A binder for this site on the Ras-specific guanine nucleotide-releasing factor RalGPS1-like had to cover strands and loops rich in lysine and arginine, with hydrophobic side chains scattered among the charges. Burying such a surface costs hydration, which packing, hydrogen bonds and salt bridges must repay. All structures and effects described here were model predictions, and none was tested experimentally.

Target sequence: MEGPLRRKTLLKEGRKPALASWSRYWVILSGSTLLYYGAKSLRGTDRKHYKSTPGKKVSIVGWMVQLPDDPEHPDIFQLNNPEKGNVYKFQTGSRFHAILWHKHLDDACKSNRPQ

Starting sequence of the 65-residue minibinder: MSDEEEAREDLRKAREMAAYYPVLRRLYRRRRRAIRRRDWDEAFEIFDRMVVQAERAEFGDDDDQ

Predicted structure:
Amino acid sequence: MEGPLRRKTLLKEGRKPALASWSRYWVILSGSTLLYYGAKSLRGTDRKHYKSTPGKKVSIVGWMVQLPDDPEHPDIFQLNNPEKGNVYKFQTGSRFHAILWHKHLDDACKSNRPQ
Amino acid sequence: MSDEEEAREDLRKAREMAAYYPVLRRLYRRRRRAIRRRDWDEAFEIFDRMVVQAERAEFGDDDDQ
Repeated sequence: MEGPLRRKTLLKEGRKPALASWSRYWVILSGSTLLYYGAKSLRGTDRKHYKSTPGKKVSIVGWMVQLPDDPEHPDIFQLNNPEKGNVYKFQTGSRFHAILWHKHLDDACKSNRPQ
Repeated sequence: MSDEEEAREDLRKAREMAAYYPVLRRLYRRRRRAIRRRDWDEAFEIFDRMVVQAERAEFGDDDDQ
């Protein structure tokens, strides 16, 4: 699964960042790995408006994903790394995409579960 | 929201980042120059870099940022 997302860090190491803001990425979920590609422009949503080389590669095995039941924020999901105390909020642009990302991320977080 | 309005929304945050983390002052000045030229794509690309660098300055690098 892949597509354009905005991400904001809510917590890092259990602490709220002193300064936090939304950043734009093209995100690819490949197996249990998220690949982040930074944006090259403000408004383009096509892959070509994002960098060709990933800036981040992150394993999400053992992470948790939450889909808030909040009508004021219908397009949001949260992704948590409980081991490090990191929490990220993502904007997908629609409730449909939030549900779709949640389903795929939930499966990926549970992948390669140990013996 | 227009590109100028979105750039204006981020201006306060960019100023705060550069004041809080002096290592970001060069990026802040580059971003201001991009705004003066109305190069919104450059301004927003620099802002995303400032967000990443601010988190690195506060928490260091980690594997899941």

The binder met the target through its first and third helices and both termini. Every swap was in the binder, and each mutant was built on and compared with the reference, the best design up to that point.

Judged against the starting design, Asp3→Val, Glu55→Ser, Glu58→Asp and Gln65→Lys conferred greatly diminished predicted binding. No reliable pose emerged. The three original acids had engaged target Arg43, Lys12 and the Ala18 backbone, respectively, while Gln65 only grazed the surface. Removing or shortening several polar anchors was a plausible cause.

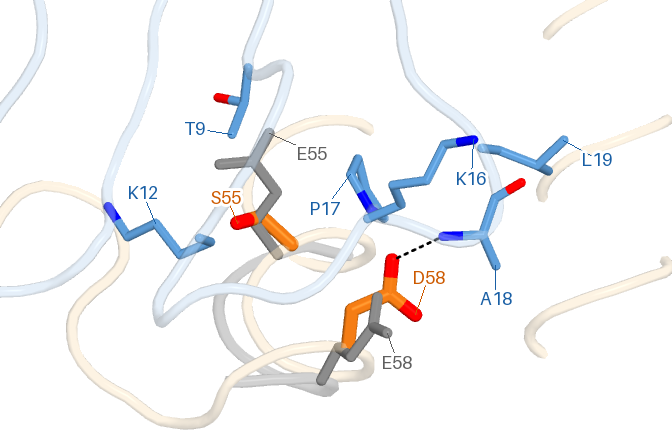
Glu58→Asp and Glu55→Ser near target Thr9, Lys12, Pro17 and Ala18, with old side chains gray, new ones orange and target residues blue. The close-ups each come from a single predicted structure, whose polar contacts are dashed; only those that persist from model to model count as bonds in the text.

Once Ser2→Tyr and Lys13→Glu were introduced, the design was predicted to bind far more weakly and could not be placed with confidence. Ser2 had only brushed target Arg43, and Lys13 target Ala20 and Ser21, so the contacts did not explain the loss.

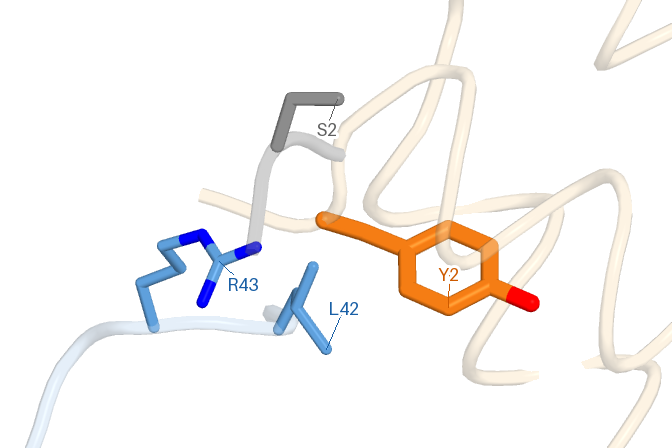
Ser2→Tyr near target Leu42 and Arg43, with the mutant laid onto the earlier pose.

After Glu6→Phe, Tyr21→Leu, Phe47→Ile and Asp64→Leu, the computed affinity was much lower, again without a trustworthy pose. Glu6 had paired with target Arg43, the two rings had rested on target Leu19 and Ser21, and Asp64 had hydrogen-bonded to target Asn81, Asn86 and Tyr88. Hydrocarbon side chains could not replace those polar bonds, which may have contributed.

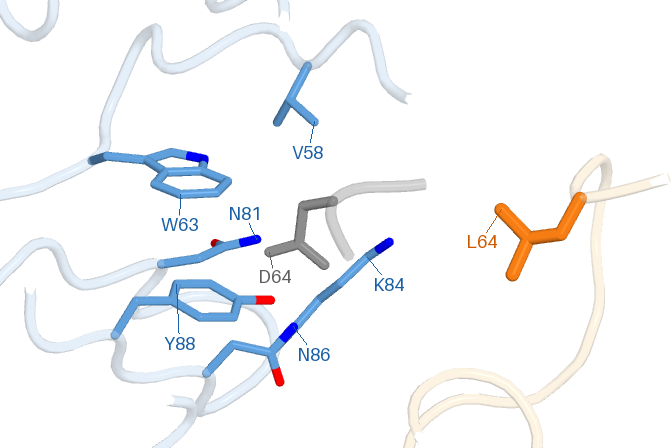
Asp64→Leu near target Trp63, Asn81, Asn86 and Tyr88, with the mutant laid onto the earlier pose.

In silico, Asp10→Asn and Asp48→Asn raised affinity. Position 10 in the first helix, previously without a steady partner, now touched target Leu19 and hydrogen-bonded to the target's Ala20 backbone. Position 48 in the third helix stayed against target Ser23, while Asp3 lost its contacts. Neutral amides may have been cheaper to bury than carboxylates, even on this basic target. Both swaps entered the reference.

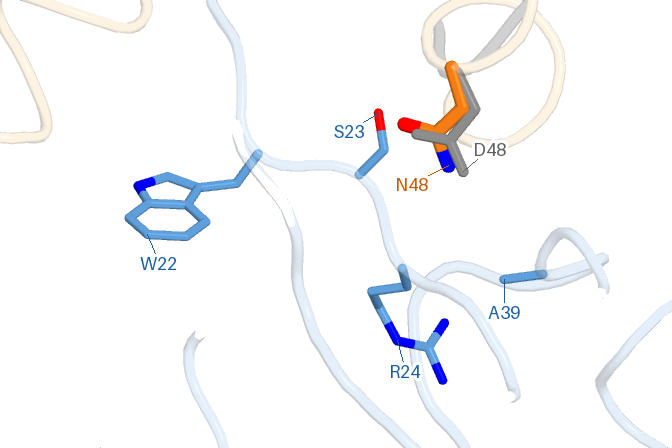
Asp48→Asn beside target Trp22, Ser23 and Arg24.

Set against this new reference, Glu55→Ser and Gln65→Arg diminished predicted binding. Glu55 had reached from the third helix to pack against and hydrogen-bond with target Thr9, and to form a salt bridge with target Lys12. Serine offered only a hydrogen bond to that lysine, and Arg65 remained peripheral. Salt bridges from binder Asp62 and Asp63 also vanished, suggesting a loosened tail.

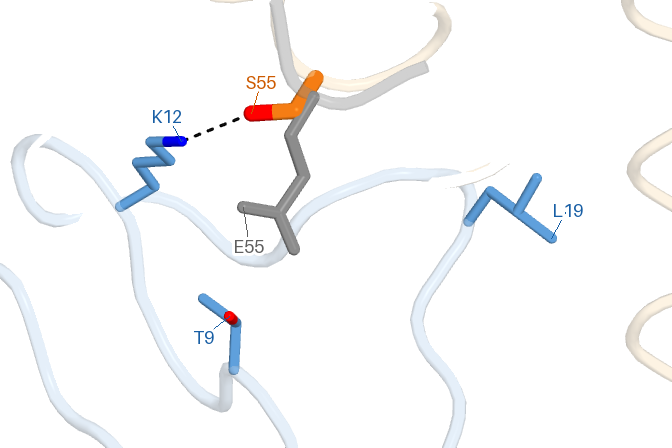
Glu55→Ser near target Thr9, Lys12 and Leu19.

With Asp3→Ala, Met17→Tyr, Val51→Ile and Asp64→Glu introduced, the design became a tighter binder in the model. Where Met17 had skimmed the target's loop, tyrosine packed against its Leu19 and Ser21 and hydrogen-bonded to Ser21 and the adjoining backbone. Position 51 exchanged target Leu19 for Ser21. The longer Glu64 kept the hydrogen bonds to target Asn81, Asn86 and Tyr88, adding a salt bridge to target Lys84 and a backbone bond to target Arg7. Ala3 contributed little contact, and Asn10 lost its recent gains. All four swaps were carried forward, with credit undivided.

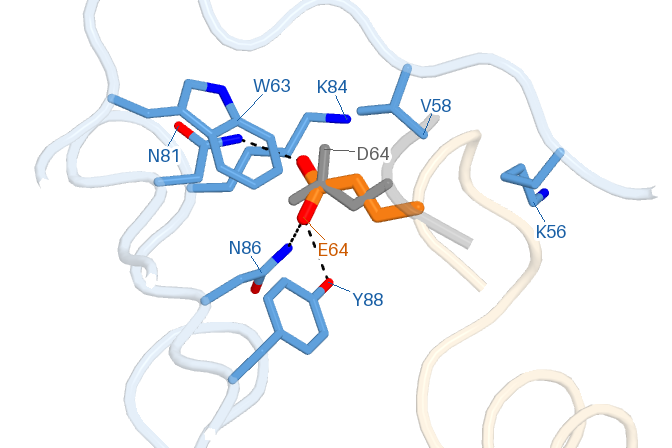
Asp64→Glu among target Trp63, Asn81, Lys84, Asn86 and Tyr88.

Following Tyr17→Trp and Asp62→Ser, the predicted affinity was lower. Tryptophan still covered target Leu19 but made none of tyrosine's hydrogen bonds, and Ser62 gave up a salt bridge to target Lys12, although binder Glu55 gained one. Ring size apparently could not make up for the lost polar contacts.

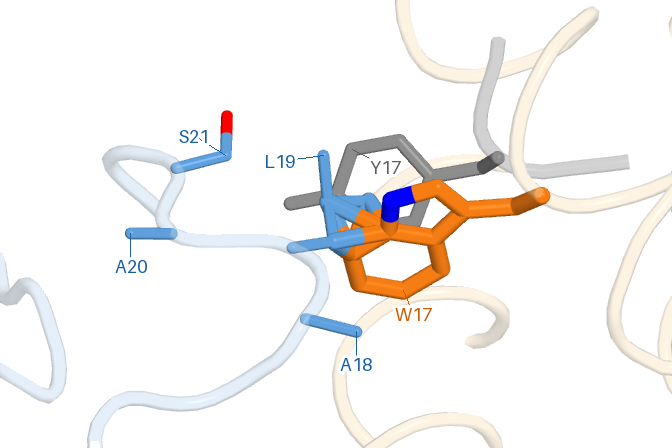
Tyr17→Trp beside target Leu19, Ala20 and Ser21.

In silico, Ile51→Gln and Asp63→Trp lowered affinity sharply. Gln51 stayed on target Ser21 and added a hydrogen bond to target Ser23, while Trp63 lay against target Gly55 and Lys56, a region the aspartate had hardly reached. However, binder Glu64 lost target Arg7 and Trp63, and binder Glu55 stopped packing against target Thr9. The new contacts seemed to come at the expense of more useful ones.

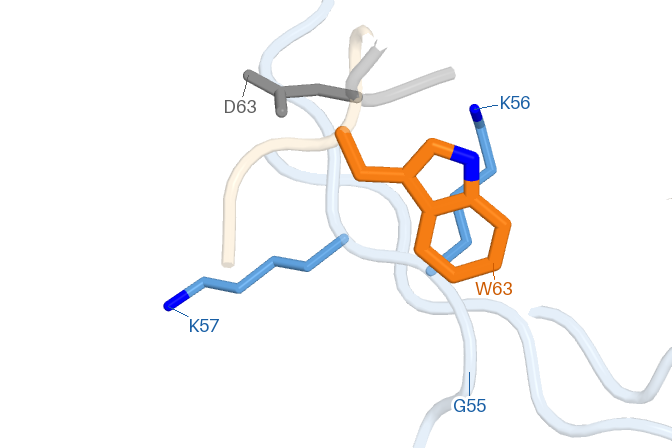
Asp63→Trp near target Gly55, Lys56 and Lys57.

Compared with the reference, Ala3→Gln and Gln65→Tyr conferred much poorer predicted binding. Gln3 found no lasting partner, whereas Tyr65 turned a marginal position into one that packed against target Lys56 and bonded through its backbone to target Arg7. At the other end, binder Met1 and Glu6 lost contacts with target Arg43 and Leu42, respectively, although this hardly explained so large a drop.

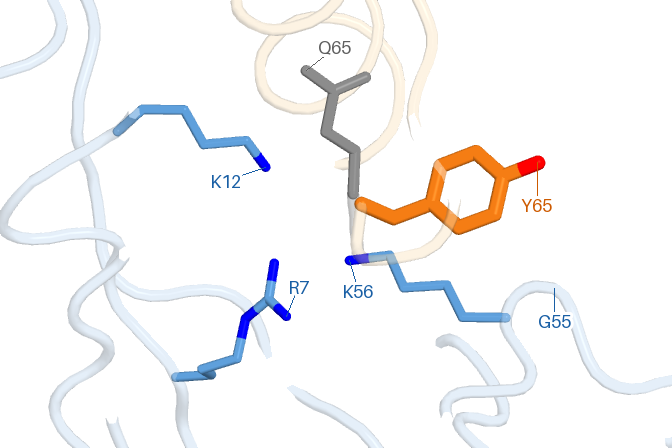
Gln65→Tyr near target Arg7, Lys12 and Lys56.

Once Glu16→Arg and Glu64→Asp were introduced, the design was expected to be a far weaker binder. Position 16 no longer rested on target Leu19. Aspartate, one methylene shorter, kept target Trp63, Asn81 and Asn86 but lost target Arg7, Lys84 and Tyr88. Reach as well as charge seemed to matter at position 64, though the arginine may have shared the blame.

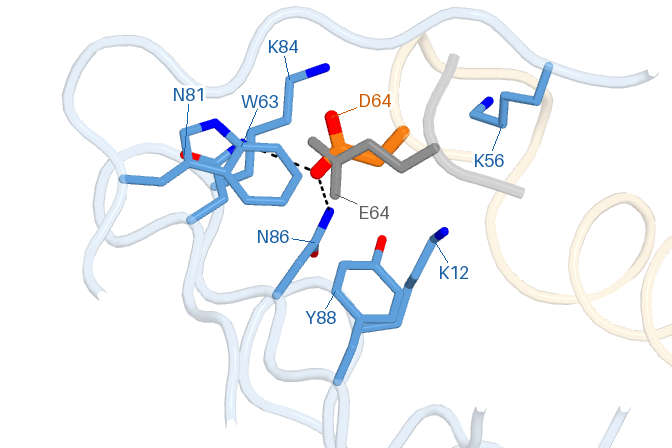
Glu64→Asp among target Trp63, Asn81, Lys84, Asn86 and Tyr88.

After Phe47→Asp and Phe59→Leu, the modelled affinity was far lower, and the pose was uncertain. These third-helix rings had covered target Ser21 and the patch formed by target Lys12, Arg15 and Pro17, respectively. Flat rings suit proline and the long stems of basic residues, and a carboxylate and a smaller aliphatic group probably supplied too little of that surface.

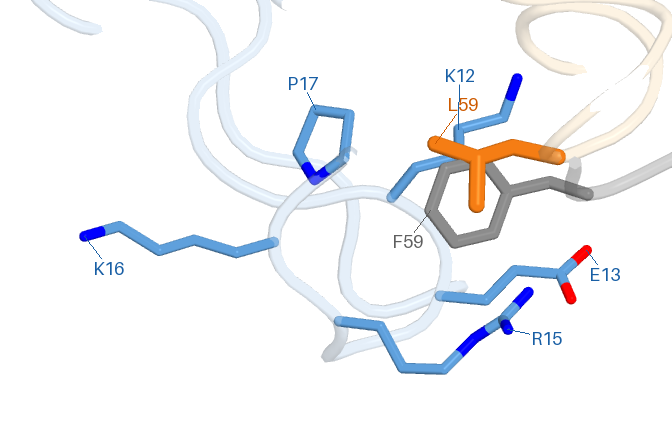
Phe59→Leu near target Lys12, Arg15 and Pro17.

The calculations had Tyr20→His and Phe59→Trp lowering affinity steeply. Histidine retained tyrosine's contacts with target Ala18 and Leu19, but tryptophan held only target Lys12, losing Arg15 and Pro17. Nearby binder residues Glu55 and Glu58 also lost packing. Taken with the leucine mutant, this suggested a patch sized for phenylalanine.

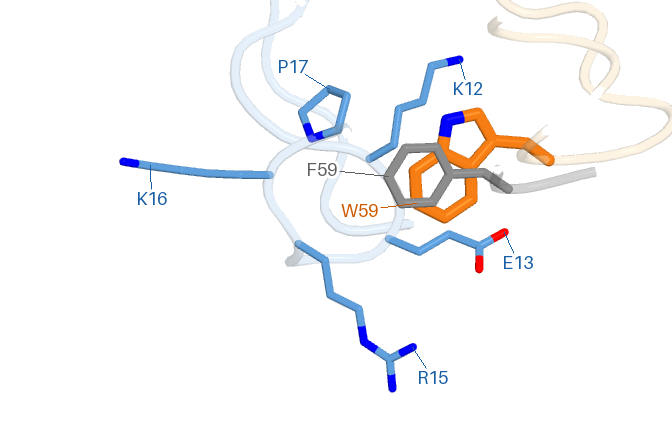
Phe59→Trp near target Lys12, Arg15 and Pro17.

Judged against the reference, Glu55→Trp and Gln65→Ile greatly diminished predicted binding and left no dependable pose. Gln65 had made only glancing contacts, whereas Glu55 had hydrogen-bonded to target Thr9, an arrangement that a bulky indole was unlikely to reproduce. Since every swap at 55 had come with one at 65, their effects could not be separated.

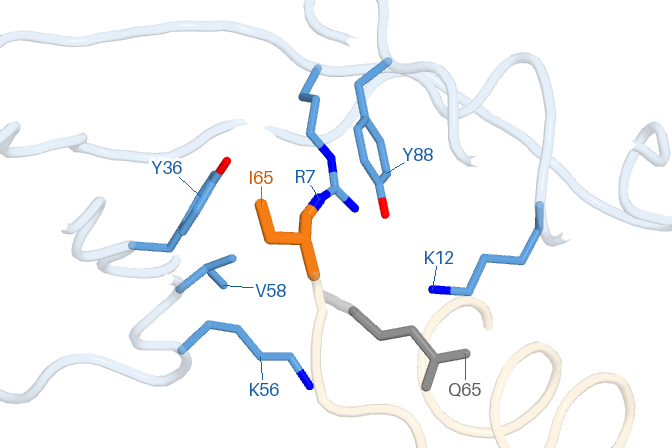
Gln65→Ile near target Arg7, Lys56 and Tyr88.

With Tyr20→Glu and Glu64→Gln in place, the model gave a much weaker binder and no convincing complex. The first swap put a charge where a ring had covered target Ala18 and Leu19. The second preserved length but removed the charge that paired with target Lys84. Either could have been costly.

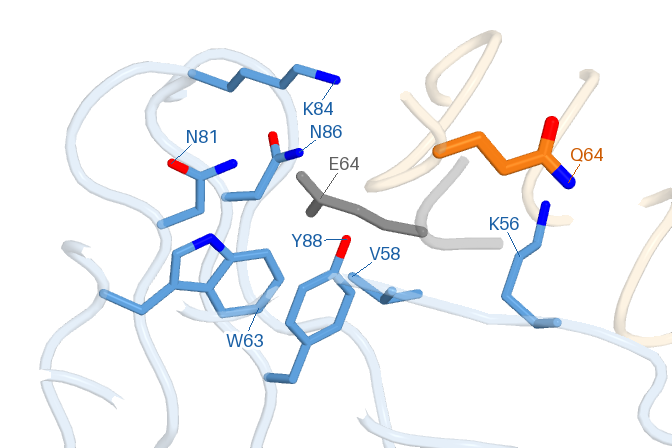
Glu64→Gln near target Asn81, Lys84, Asn86 and Tyr88, with the mutant laid onto the earlier pose.

After Glu58→Val and Glu64→Tyr, the predicted affinity was far lower. The pose shifted, and Val58 kept neither glutamate's packing against target Pro17 nor its hydrogen bond to the target's Ala18 backbone. Tyr64 lay on target Lys56, abandoning the whole network around target Asn81. These two acids had probably helped hold the binder in register.

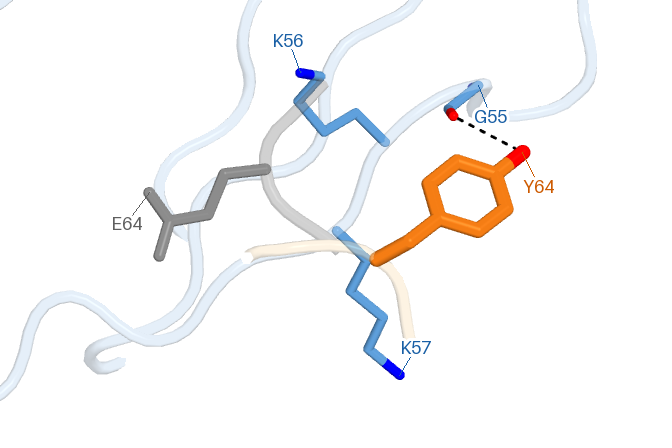
Glu64→Tyr near target Gly55, Lys56 and Lys57, with the old binder laid onto the new pose.

In silico, Met1→Pro and Phe44→Gly increased affinity. Proline preserved the backbone hydrogen bond to target Arg43. Phe44 had packed against target Arg24, Ser41 and Leu42, whereas glycine merely grazed the last. Meanwhile, binder Glu45 gained packing against target Lys40, and binder Asn48 hydrogen-bonded to the target's Arg24 backbone. Removing the ring may have let the third helix settle closer, despite glycine's poor helix propensity. The pair joined the reference.

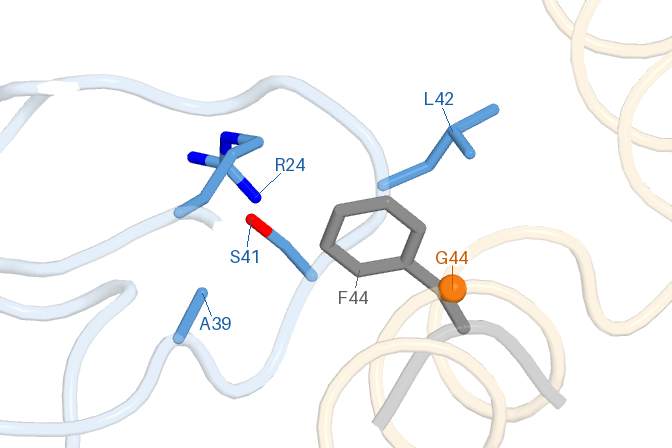
Phe44→Gly near target Arg24, Ser41 and Leu42.

Relative to that reference, Lys13→Glu and Tyr20→Arg conferred essentially no change in predicted binding, and neither was kept. Glu13 hydrogen-bonded to target Ser21, which lysine had only skimmed. Arg20 maintained contact with target Ala18 and Leu19, presumably through its aliphatic stem, but binder Tyr21 lost that leucine. Gains and losses may have cancelled.

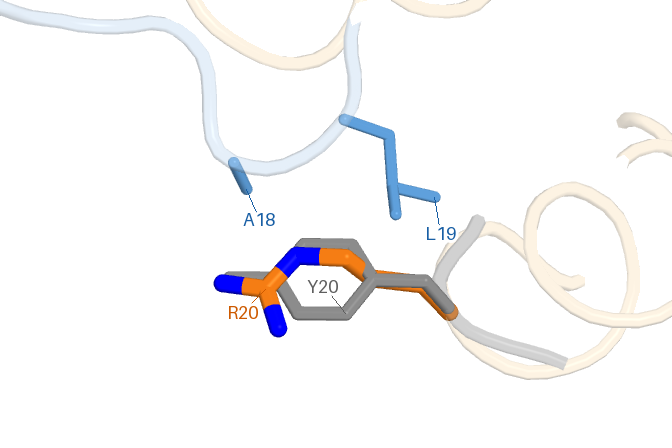
Tyr20→Arg beside target Ala18 and Leu19.

Once Glu16→Arg and Tyr21→Ser were introduced, the design became a weaker binder by prediction. Both original residues had touched target Leu19. Arginine still did, but serine did not, and binder Tyr17 and Tyr20 lost contacts with target Ser21 and Ala18, respectively. Tyr21, just beyond the first helix, may have braced its aromatic neighbors.

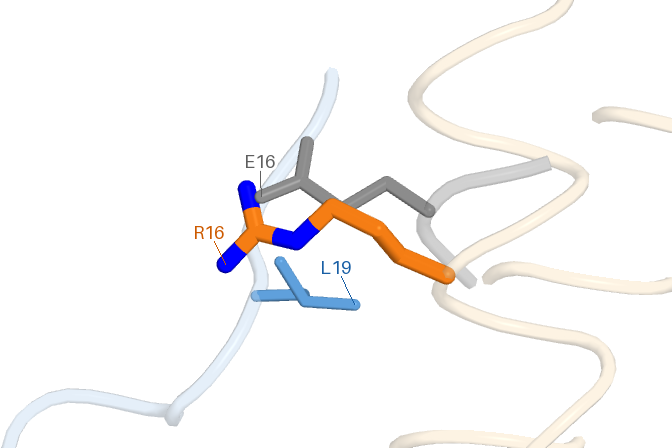
Glu16→Arg beside target Leu19.

The best design overall was therefore the reference carrying Met1→Pro, Asp3→Ala, Asp10→Asn, Met17→Tyr, Phe44→Gly, Asp48→Asn, Val51→Ile and Asp64→Glu. It was predicted to bind far better than the starting design, with a confidently modelled interface.

Final sequence: PSAEEEARENLRKAREYAAYYPVLRRLYRRRRRAIRRRDWDEAGEIFNRMIVQAERAEFGDDDEQ

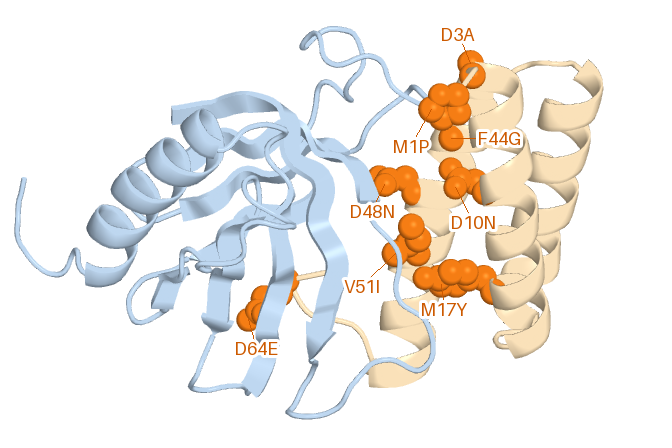
The whole final complex, with the target pale blue, the binder pale orange and side chains that differ from the start as orange spheres.

Because swaps always came in groups, preferences at single positions remained inferences. The predictions favored tyrosines at binder positions 17, 20 and 21 around target Leu19, with Tyr17 also hydrogen-bonding to target Ser21 and arginine tolerated at 20 alongside Glu13. Along the third helix, they favored Phe47 and Ile51 over target Ser21, Phe59 on target Lys12, Arg15 and Pro17, a neutral amide at 48 and minimal bulk at 44.

They also favored well-placed binder acids: Glu6, Glu45 and Asp62 opposite target Arg43, Lys51 and Lys12, respectively, Glu55 at target Thr9, Glu58 at the target's Ala18 backbone, and Glu64 reaching target Asn81, Lys84, Asn86 and Tyr88. The changes to avoid, on these predictions, were shortening or neutralizing the acids at 55, 58, 62 and 64, resizing Phe59, trading Tyr17's hydroxyl for a bigger ring, and loading the tail with large hydrophobic side chains.